Engineer: How does a binder grip a surface that mixes aromatic rings with positively charged arginines? The target is a bacterial methylated-DNA--[protein]-cysteine S-methyltransferase: MKTDTQALTFQQKIYWLVKQIPVGRVATYGQIAALCGWPRHARYVGYALYQVAPNSDIPWHRVVNAQGKISYAPQRQGTDELQRWRLEAEGIIFEAGDRINLRRYQWQPSVIVDELLIATETSAVG

The starting nanobody is: EVQLLESGGGEVQPGGSLRLSCAASGFISDDDLLSWYRQAPGKQREWVSTIFDVDNTFYAESVKGRFTISRDNAKNTLYLQMSSLRAEDTAVYYCAAEDFDGESDADDPDSPELYWGQGTLVTVKP

Computed backbone of the complex, before any changes:
């Protein structure tokens, strides 16, 4: 959480929220966008995460598309193989068609995570 | 239905500057993501930069600190200010707009519907 009164940018909310995804779980781009209050901006989530350095402490690899697949996009600059390797190292099993079973692996954030994000915006504004 | 037209390309010395423009002839919402891509001879098209708004811009590592993306929504125009140009920046530059008609999580970044311009050539002299 930021300690100053400035509101988090959409990009900063994305990074904070992605850091909350547990090891061995995944979120979808649309899920992250909706949790940030902008459900139509799944592609923005992708762009923001593709800016993250591969060895950052932000677990960008835990975000997948709505079909449970690793996204190919030009903005990724070739990190799709690294993403698969990291997810497998965390115990995620890819099924036929290179698909992750979202019913098994999709992160279910707690009500407390949602309330903390909202409180951060209210506190930063207030 | 959106038509995009790039302009401002040309020849420039190393270290020089150019400003590219992309005019849209259809409606571009304030919520649309606008991007620049480039394609050097014999290479795949690569992502350069994306803008959502003035506070939410994203750049490929190879152009950070040298290129600035901006948009003027009143003129329905996207810009790329390029400075400190190098020989490796020689390419045809394309603008692109994302279609936000979809509102589903399935609109993750892995196969967006993009509207493309025709391209403008930037040549950085040896």
């Amino acid at each position: 959480m930021k300690t100053d009164t400035q509101a988090l940018t959409f990009q900063q909310k994305i990074y904070w929220l992605v850091k909350q995804i547990p090891v061995g779980r995944v979120a979808t781009y649309g899920q992250i966008a909706a949790l940030c209050g902008w459900p139509r901006h799944a592609r923005y989530v992708g762009y923001a995460l593709y800016q993250v350095a591969p060895n950052s402490d932000i677990p960008w690899h835990r975000v997948v598309n709505a079909q449970g697949k690793i996204s190919y996009a030009p903005q990724r600059q070739g990190t799709d193989e690294l993403q698969r390797w990291r997810l497998e190292a965390e115990g995620i099993i890819f099924e036929a068609g290179d698909r992750i079973n979202l019913r098994r692996y999709q992160w279910q954030p707690s009500v407390i995570v949602d309330e903390l994000l909202i409180a951060t915006e209210t506190s930063a504004v207030g | 239905e959106v038509q995009l037209l790039e302009s401002g390309g040309g020849e420039v010395q190393p270290g020089g500057s150019l400003r590219l423009s992309c005019a849209a002839s259809g409606f571009i919402s304030d919520d649309d993501l606008l991007s620049w891509y480039r394609q050097a001879p014999g290479k795949q098209r690569e992502w350069v930069s994306t803008i959502f708004d003035v506070d939410n811009t994203f750049y490929a590592e190879s152009v950070k600190g040298r290129f600035t993306i901006s948009r003027d929504n009143a003129k329905n125009t996207l810009y790329l200010q390029m400075s400190s140009l190098r020989a490796e920046d020689t390419a045809v530059y394309y603008c692109a707009a994302e279609d936000f008609d979809g509102e589903s999580d399935a609109d993750d970044p892995d196969s967006p519907e993009l509207y493309w311009g025709q391209g403008t050539l930037v040549t950085v002299k040896p």

Analyst: It has to cover the rings while satisfying nearby polar groups. All structures and binding effects here are computed, not measured. Numbering is sequential along each chain, with no antibody scheme. Each round changes the parent, the best binder so far.

Engineer: Assume F52N+P112L were introduced, in CDR2 and CDR3. Is binding predicted to drop?

Analyst: The starting design has no reliable pose, so the old contacts are unknown. Yes, it's predicted to drop. The variant can't be placed either, which leaves the loss unexplained.

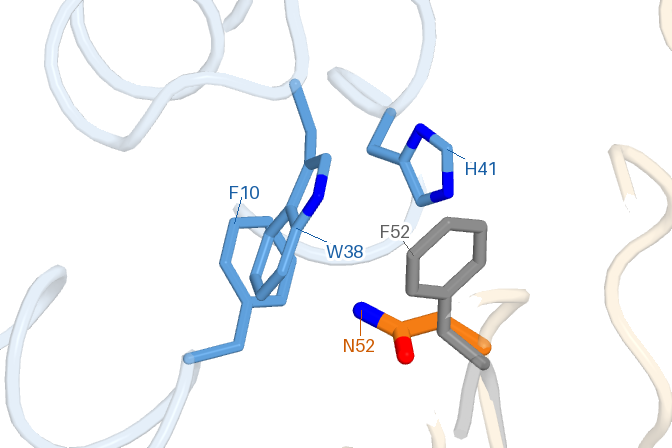
F52N near target F10, W38 and H41, with the old binder overlaid on the new pose, old side chain gray, new orange and target residues blue. Dashes in these pictures mark polar contacts in a single prediction; the discussion ignores those that don't recur across predictions.

Engineer: Does D110N, in CDR3, compromise recognition?

Analyst: No, predicted recognition is about the same, and the parent stays. There is still no dependable pose to interpret.

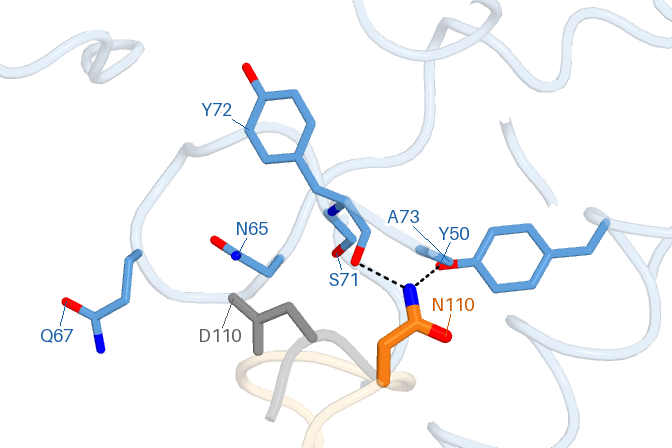
D110N near target Y50, N65, S71 and Y72.

Engineer: What verdict would you give E98L+L114D, both in CDR3?

Analyst: Favourable; predicted binding goes up, and this becomes the parent. A pose emerges with L98 against target R43, while D114 makes no lasting contact. Leucine may suit the arginine's hydrocarbon stem, though either change could be responsible.

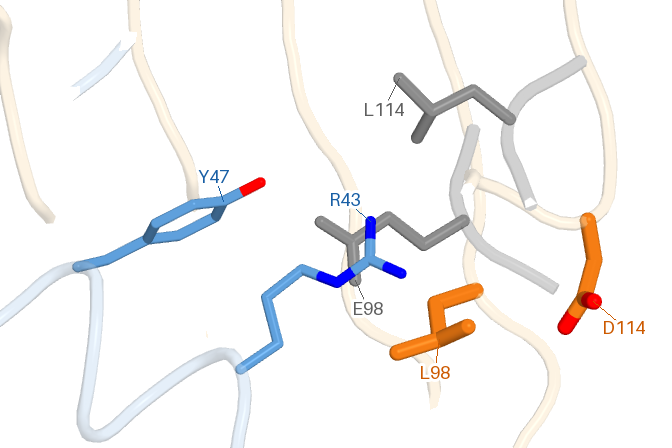
E98L+L114D with target R43 and Y47.

Engineer: Would L33I+S35G+F52L be preferred over the parent?

Analyst: In CDR1, L33 rests on target Y44 and S35 grazes Y47; F52 meets target W38, H41 and Y44. No, the parent is predicted to bind better. The pose becomes uncertain, and no single change can be blamed.

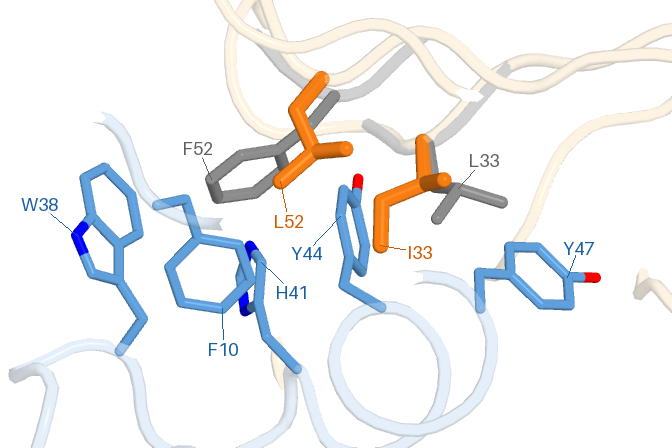
F52L and L33I overlaid on the earlier pose, near target W38, H41 and Y44.

Engineer: Assume F58L were introduced in CDR2. Is binding predicted to drop?

Analyst: F58 lies against target Q11, Y47 and A48. No, it's predicted to rise, and the change is kept. L58 holds those partners and adds target Y44, suggesting that the smaller hydrophobe fits this helical surface better. Binder L33 also gains target H41.

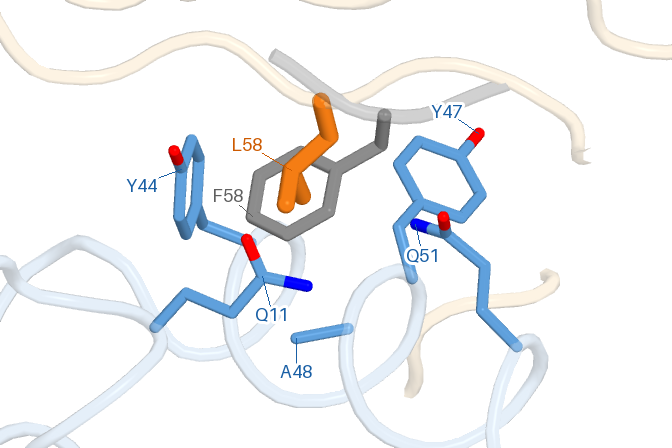
F58L among target Q11, Y44, Y47 and A48.

Engineer: Does F52L+S111E compromise recognition?

Analyst: F52 touches target W38, H41 and Y44, and the backbone of CDR3's S111 hydrogen-bonds to target R43. No, predicted recognition improves, and both carry forward. L52 exchanges target Y44 for F10, while E111 keeps the backbone bond. Leucine may nestle more easily among the rings, but its effect isn't isolated.

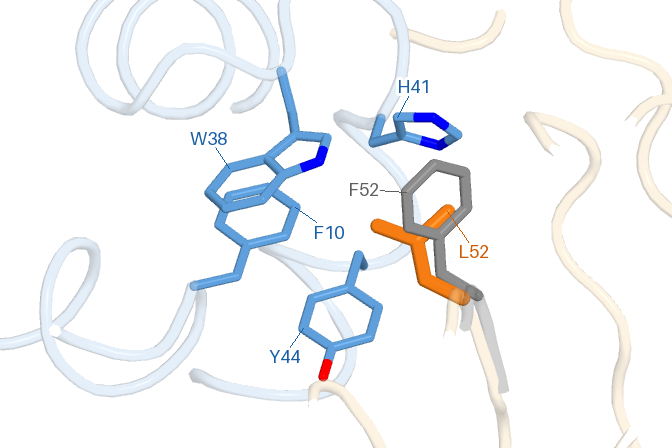
F52L among target F10, W38, H41 and Y44.

Engineer: What's your verdict on N56F+T57F in CDR2?

Analyst: N56 hydrogen-bonds to target F10's backbone, and both binder backbones bond to target Y44. Strongly unfavourable; predicted binding falls sharply. F56 touches target Q11, Y44, Y47 and A48, and F57's backbone bonds to Q51. That packing apparently can't replace the original hydrogen bonds.

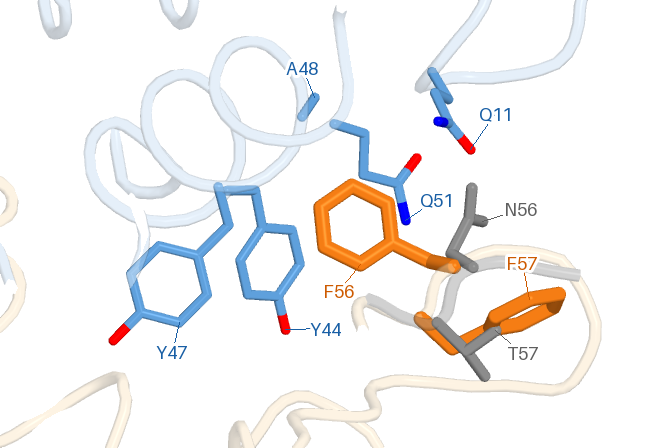
N56F+T57F near target Q11, Y44, Y47 and Q51, with the old binder overlaid.

Engineer: Would D101S+P109D, in CDR3, be preferred?

Analyst: D101 skims target R40; P109 contacts target Y29, R43 and G46. No; neither design is predicted to bind better, so the parent stays. The pose shifts, S101 reaches target Y29, A42 and S71, and D109 has no stable partner. Gains and losses may cancel.

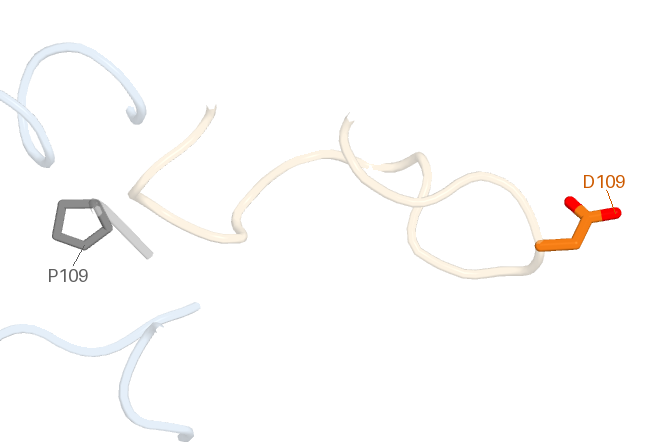
P109D with the old binder overlaid and no target residue close enough to draw.

Engineer: Assume L33I+D110Y were introduced. Is binding predicted to drop?

Analyst: L33 touches target R43 and Y44; D110 lies along target S71, Y72 and A73, bonding to Y72's backbone. No, it's predicted to stay level, and neither is kept. I33 trades target R43 for H41, while Y110 spreads toward target Y50 and hydrogen-bonds to R76. The pair could conceal opposing effects.

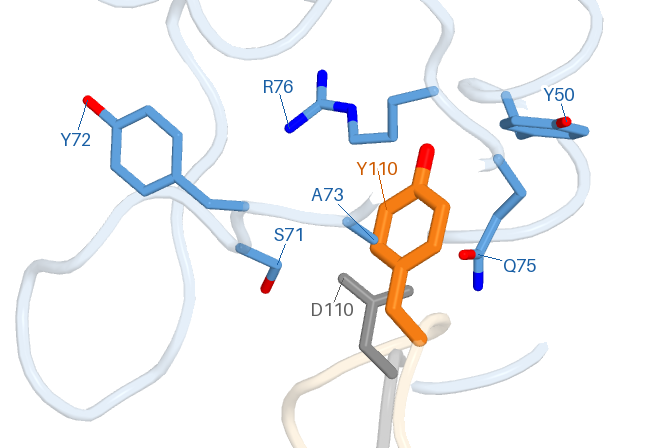
D110Y near target Y50, S71, A73 and R76.

Engineer: Does D108L+D110G compromise recognition?

Analyst: D108 hydrogen-bonds to target N65 and S71, beside the loop D110 touches. No, predicted recognition is essentially unaffected, and the parent stands. In a shifted pose, L108 meets target Y50, S71 and R76, while G110 makes little contact. New packing may offset the lost bonds.

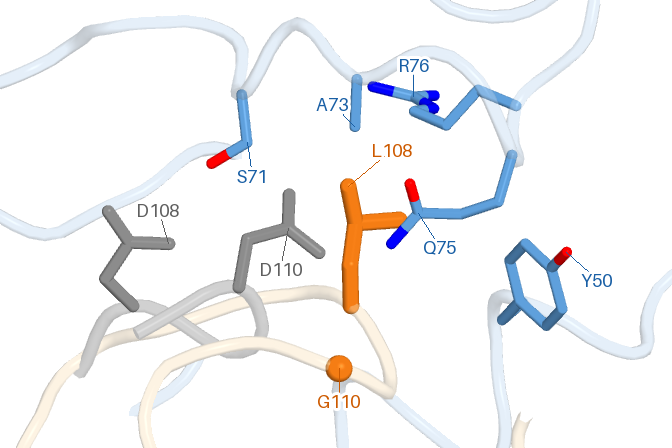
D108L+D110G near target Y50, S71 and R76, with the old binder overlaid.

Engineer: What verdict would you give L58K?

Analyst: L58 sits among target Q11, Y44, Y47 and A48. Very unfavourable; predicted binding plunges. No reliable pose remains, probably because burying a charge in this largely nonpolar patch is costly.

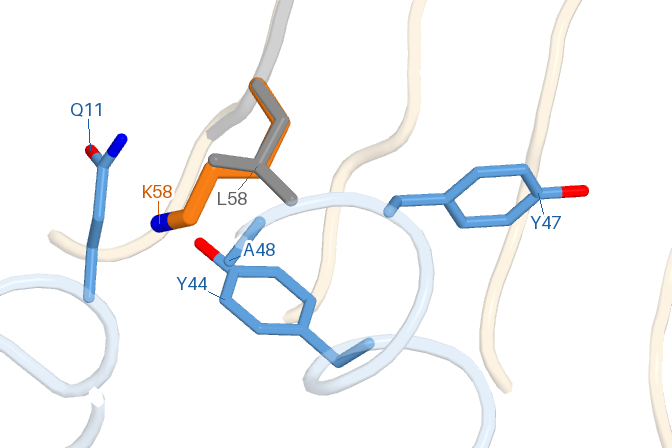
L58K overlaid on the earlier pose, among target Q11, Y44, Y47 and A48.

Engineer: Would S35A+L58K+D108G be preferred over the parent?

Analyst: S35 brushes target Y47, L58 fills that same patch, and D108 bonds to target N65 and S71. No, the parent is predicted to bind far better. The pose is again unresolved. Lysine alone did similar harm, and its companions don't rescue it.

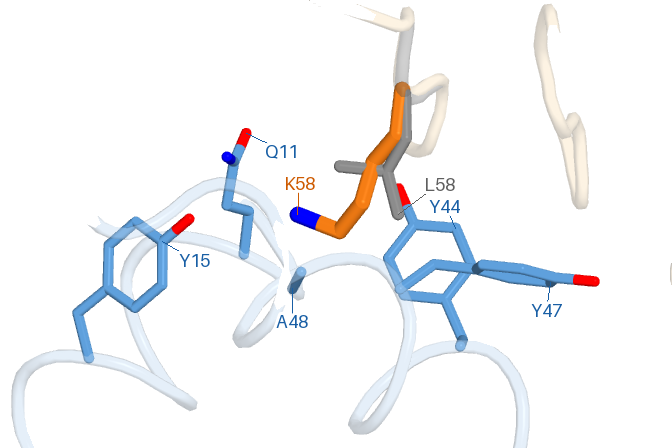
L58K overlaid on the earlier pose, near target Q11, Y15, Y44 and Y47.

Engineer: Suppose L58W+D110Y were introduced. Is binding predicted to drop?

Analyst: L58 adjoins target Y44 and Y47, and D110 the loop around target Y72. Yes, it's predicted to drop steeply, with no trustworthy pose. Since D110Y was tolerated earlier, tryptophan's bulk is the likelier cause.

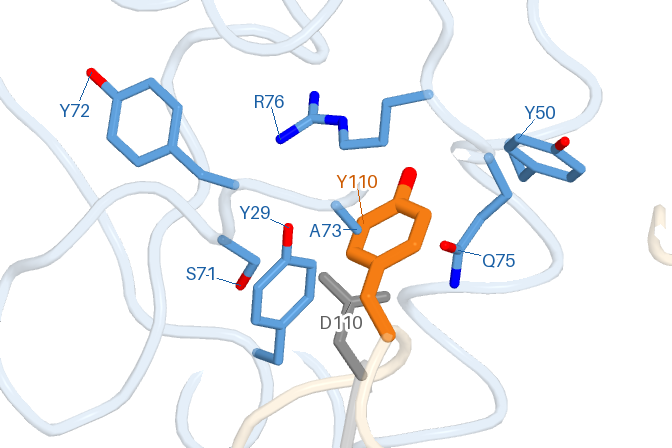
D110Y with target Y29, Y50, Y72 and R76.

Engineer: Does L33I alone compromise recognition?

Analyst: L33 leans on target R43 and Y44. Yes, predicted recognition is compromised. I33 touches only target H41, perhaps because branching nearer the backbone alters its reach. This suggests D110Y compensated for it in their shared round.

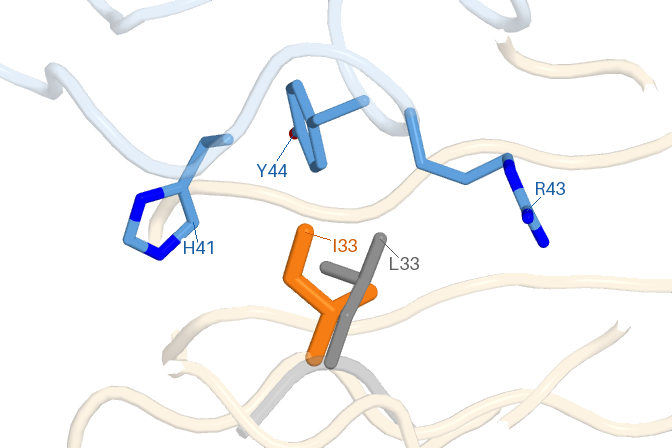
L33I beside target H41, R43 and Y44.

Engineer: How would you judge D101S+D108G+D110Y?

Analyst: D101 hardly reaches target R40, D108 bonds to target N65 and S71, and D110 to target Y72's backbone. Favourable; predicted binding goes up, giving a new parent. S101 has no steady partner, G108's backbone bonds to target R43, and Y110 lies against target Y50, A73 and R76, hydrogen-bonding to the last. Glycine may let the loop settle around the tyrosine, but the contributions aren't separated.

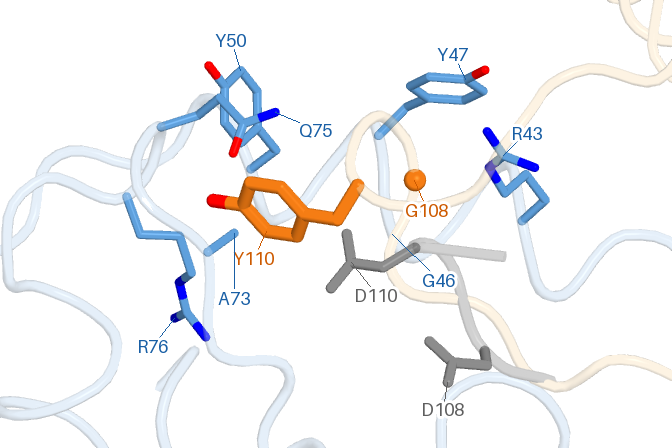
D110Y and D108G near target R43, Y50, A73 and R76.

Engineer: Would N56L+D107H+G108E be preferred?

Analyst: N56 hydrogen-bonds to target F10 and Y44, D107 to target Y29 and S71, and G108 to target R43. No, the parent is expected to bind much better. L56 only packs, against target F10, W38 and Y44. The backbones of H107 and E108 bond to target R43, and E108 adds N65 and A66. The bonds lost at binder 56 and 107 plausibly outweigh those gains.

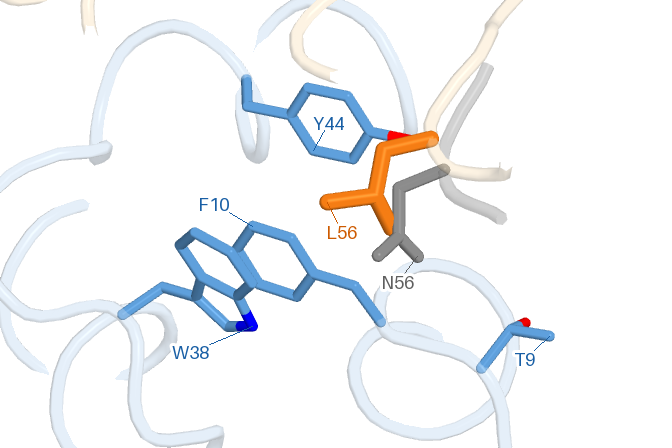
N56L near target T9, F10, W38 and Y44.

Engineer: Assume L33F+L52I were introduced. Is binding predicted to drop?

Analyst: L33 contacts target H41, R43 and Y44; L52 contacts target F10, W38, H41 and Y44. Yes, it's predicted to drop a long way. F33 keeps the same partners and I52 loses only target F10, so the contacts don't explain so large a fall.

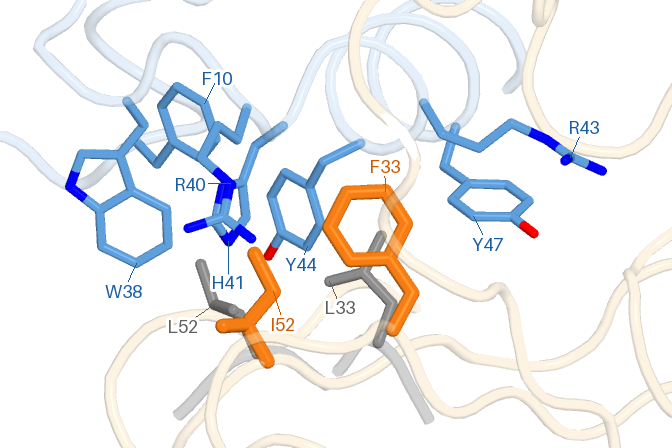
L33F+L52I among target F10, W38, H41, R43 and Y44.

Engineer: Which design comes out best?

Analyst: The one carrying F52L+F58L+E98L+D101S+D108G+D110Y+S111E+L114D, which has a confidently modelled interface and is predicted to bind far better than the start: EVQLLESGGGEVQPGGSLRLSCAASGFISDDDLLSWYRQAPGKQREWVSTILDVDNTLYAESVKGRFTISRDNAKNTLYLQMSSLRAEDTAVYYCAALDFSGESDADGPYEPEDYWGQGTLVTVKP

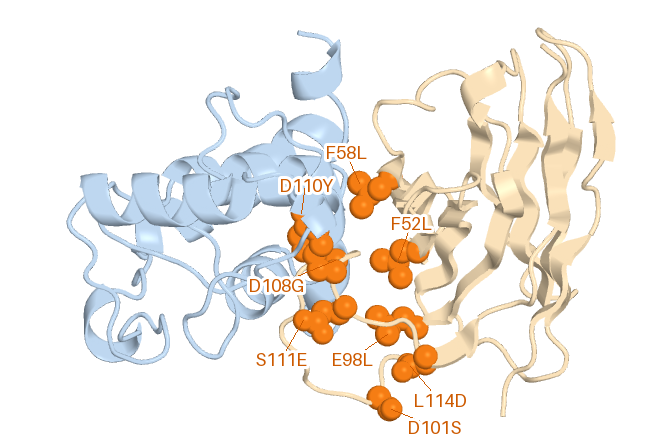
The final complex, target pale blue and binder pale orange, with side chains that differ from the start as orange spheres.

Engineer: What does this target want from a binder?

Analyst: The predictions favour leucines at binder 33, 52 and 58 around target Y44, with the clearest evidence at 33 and 58. Beside them, binder N56 and the backbone of T57 supply hydrogen bonds, while framework Y37 and W47 engage target Y47.

In CDR3, they favour surrounding target R43 with packing from L98, a salt bridge from E113, and backbone bonds from G108, E111 and P112. Binder Y110 reaches target Y50 and R76, and D107 bonds to target Y29 and S71. CDR1's D31 pairs with target R40. These preferences rest on combined changes or modelled contacts alone, and binder 108 and 110 tolerate several side chains.

The predictions disfavour lysine and probably tryptophan at binder 58, isoleucine at 33, L33F+L52I, and combinations that trade N56's hydrogen bonds for hydrophobic bulk.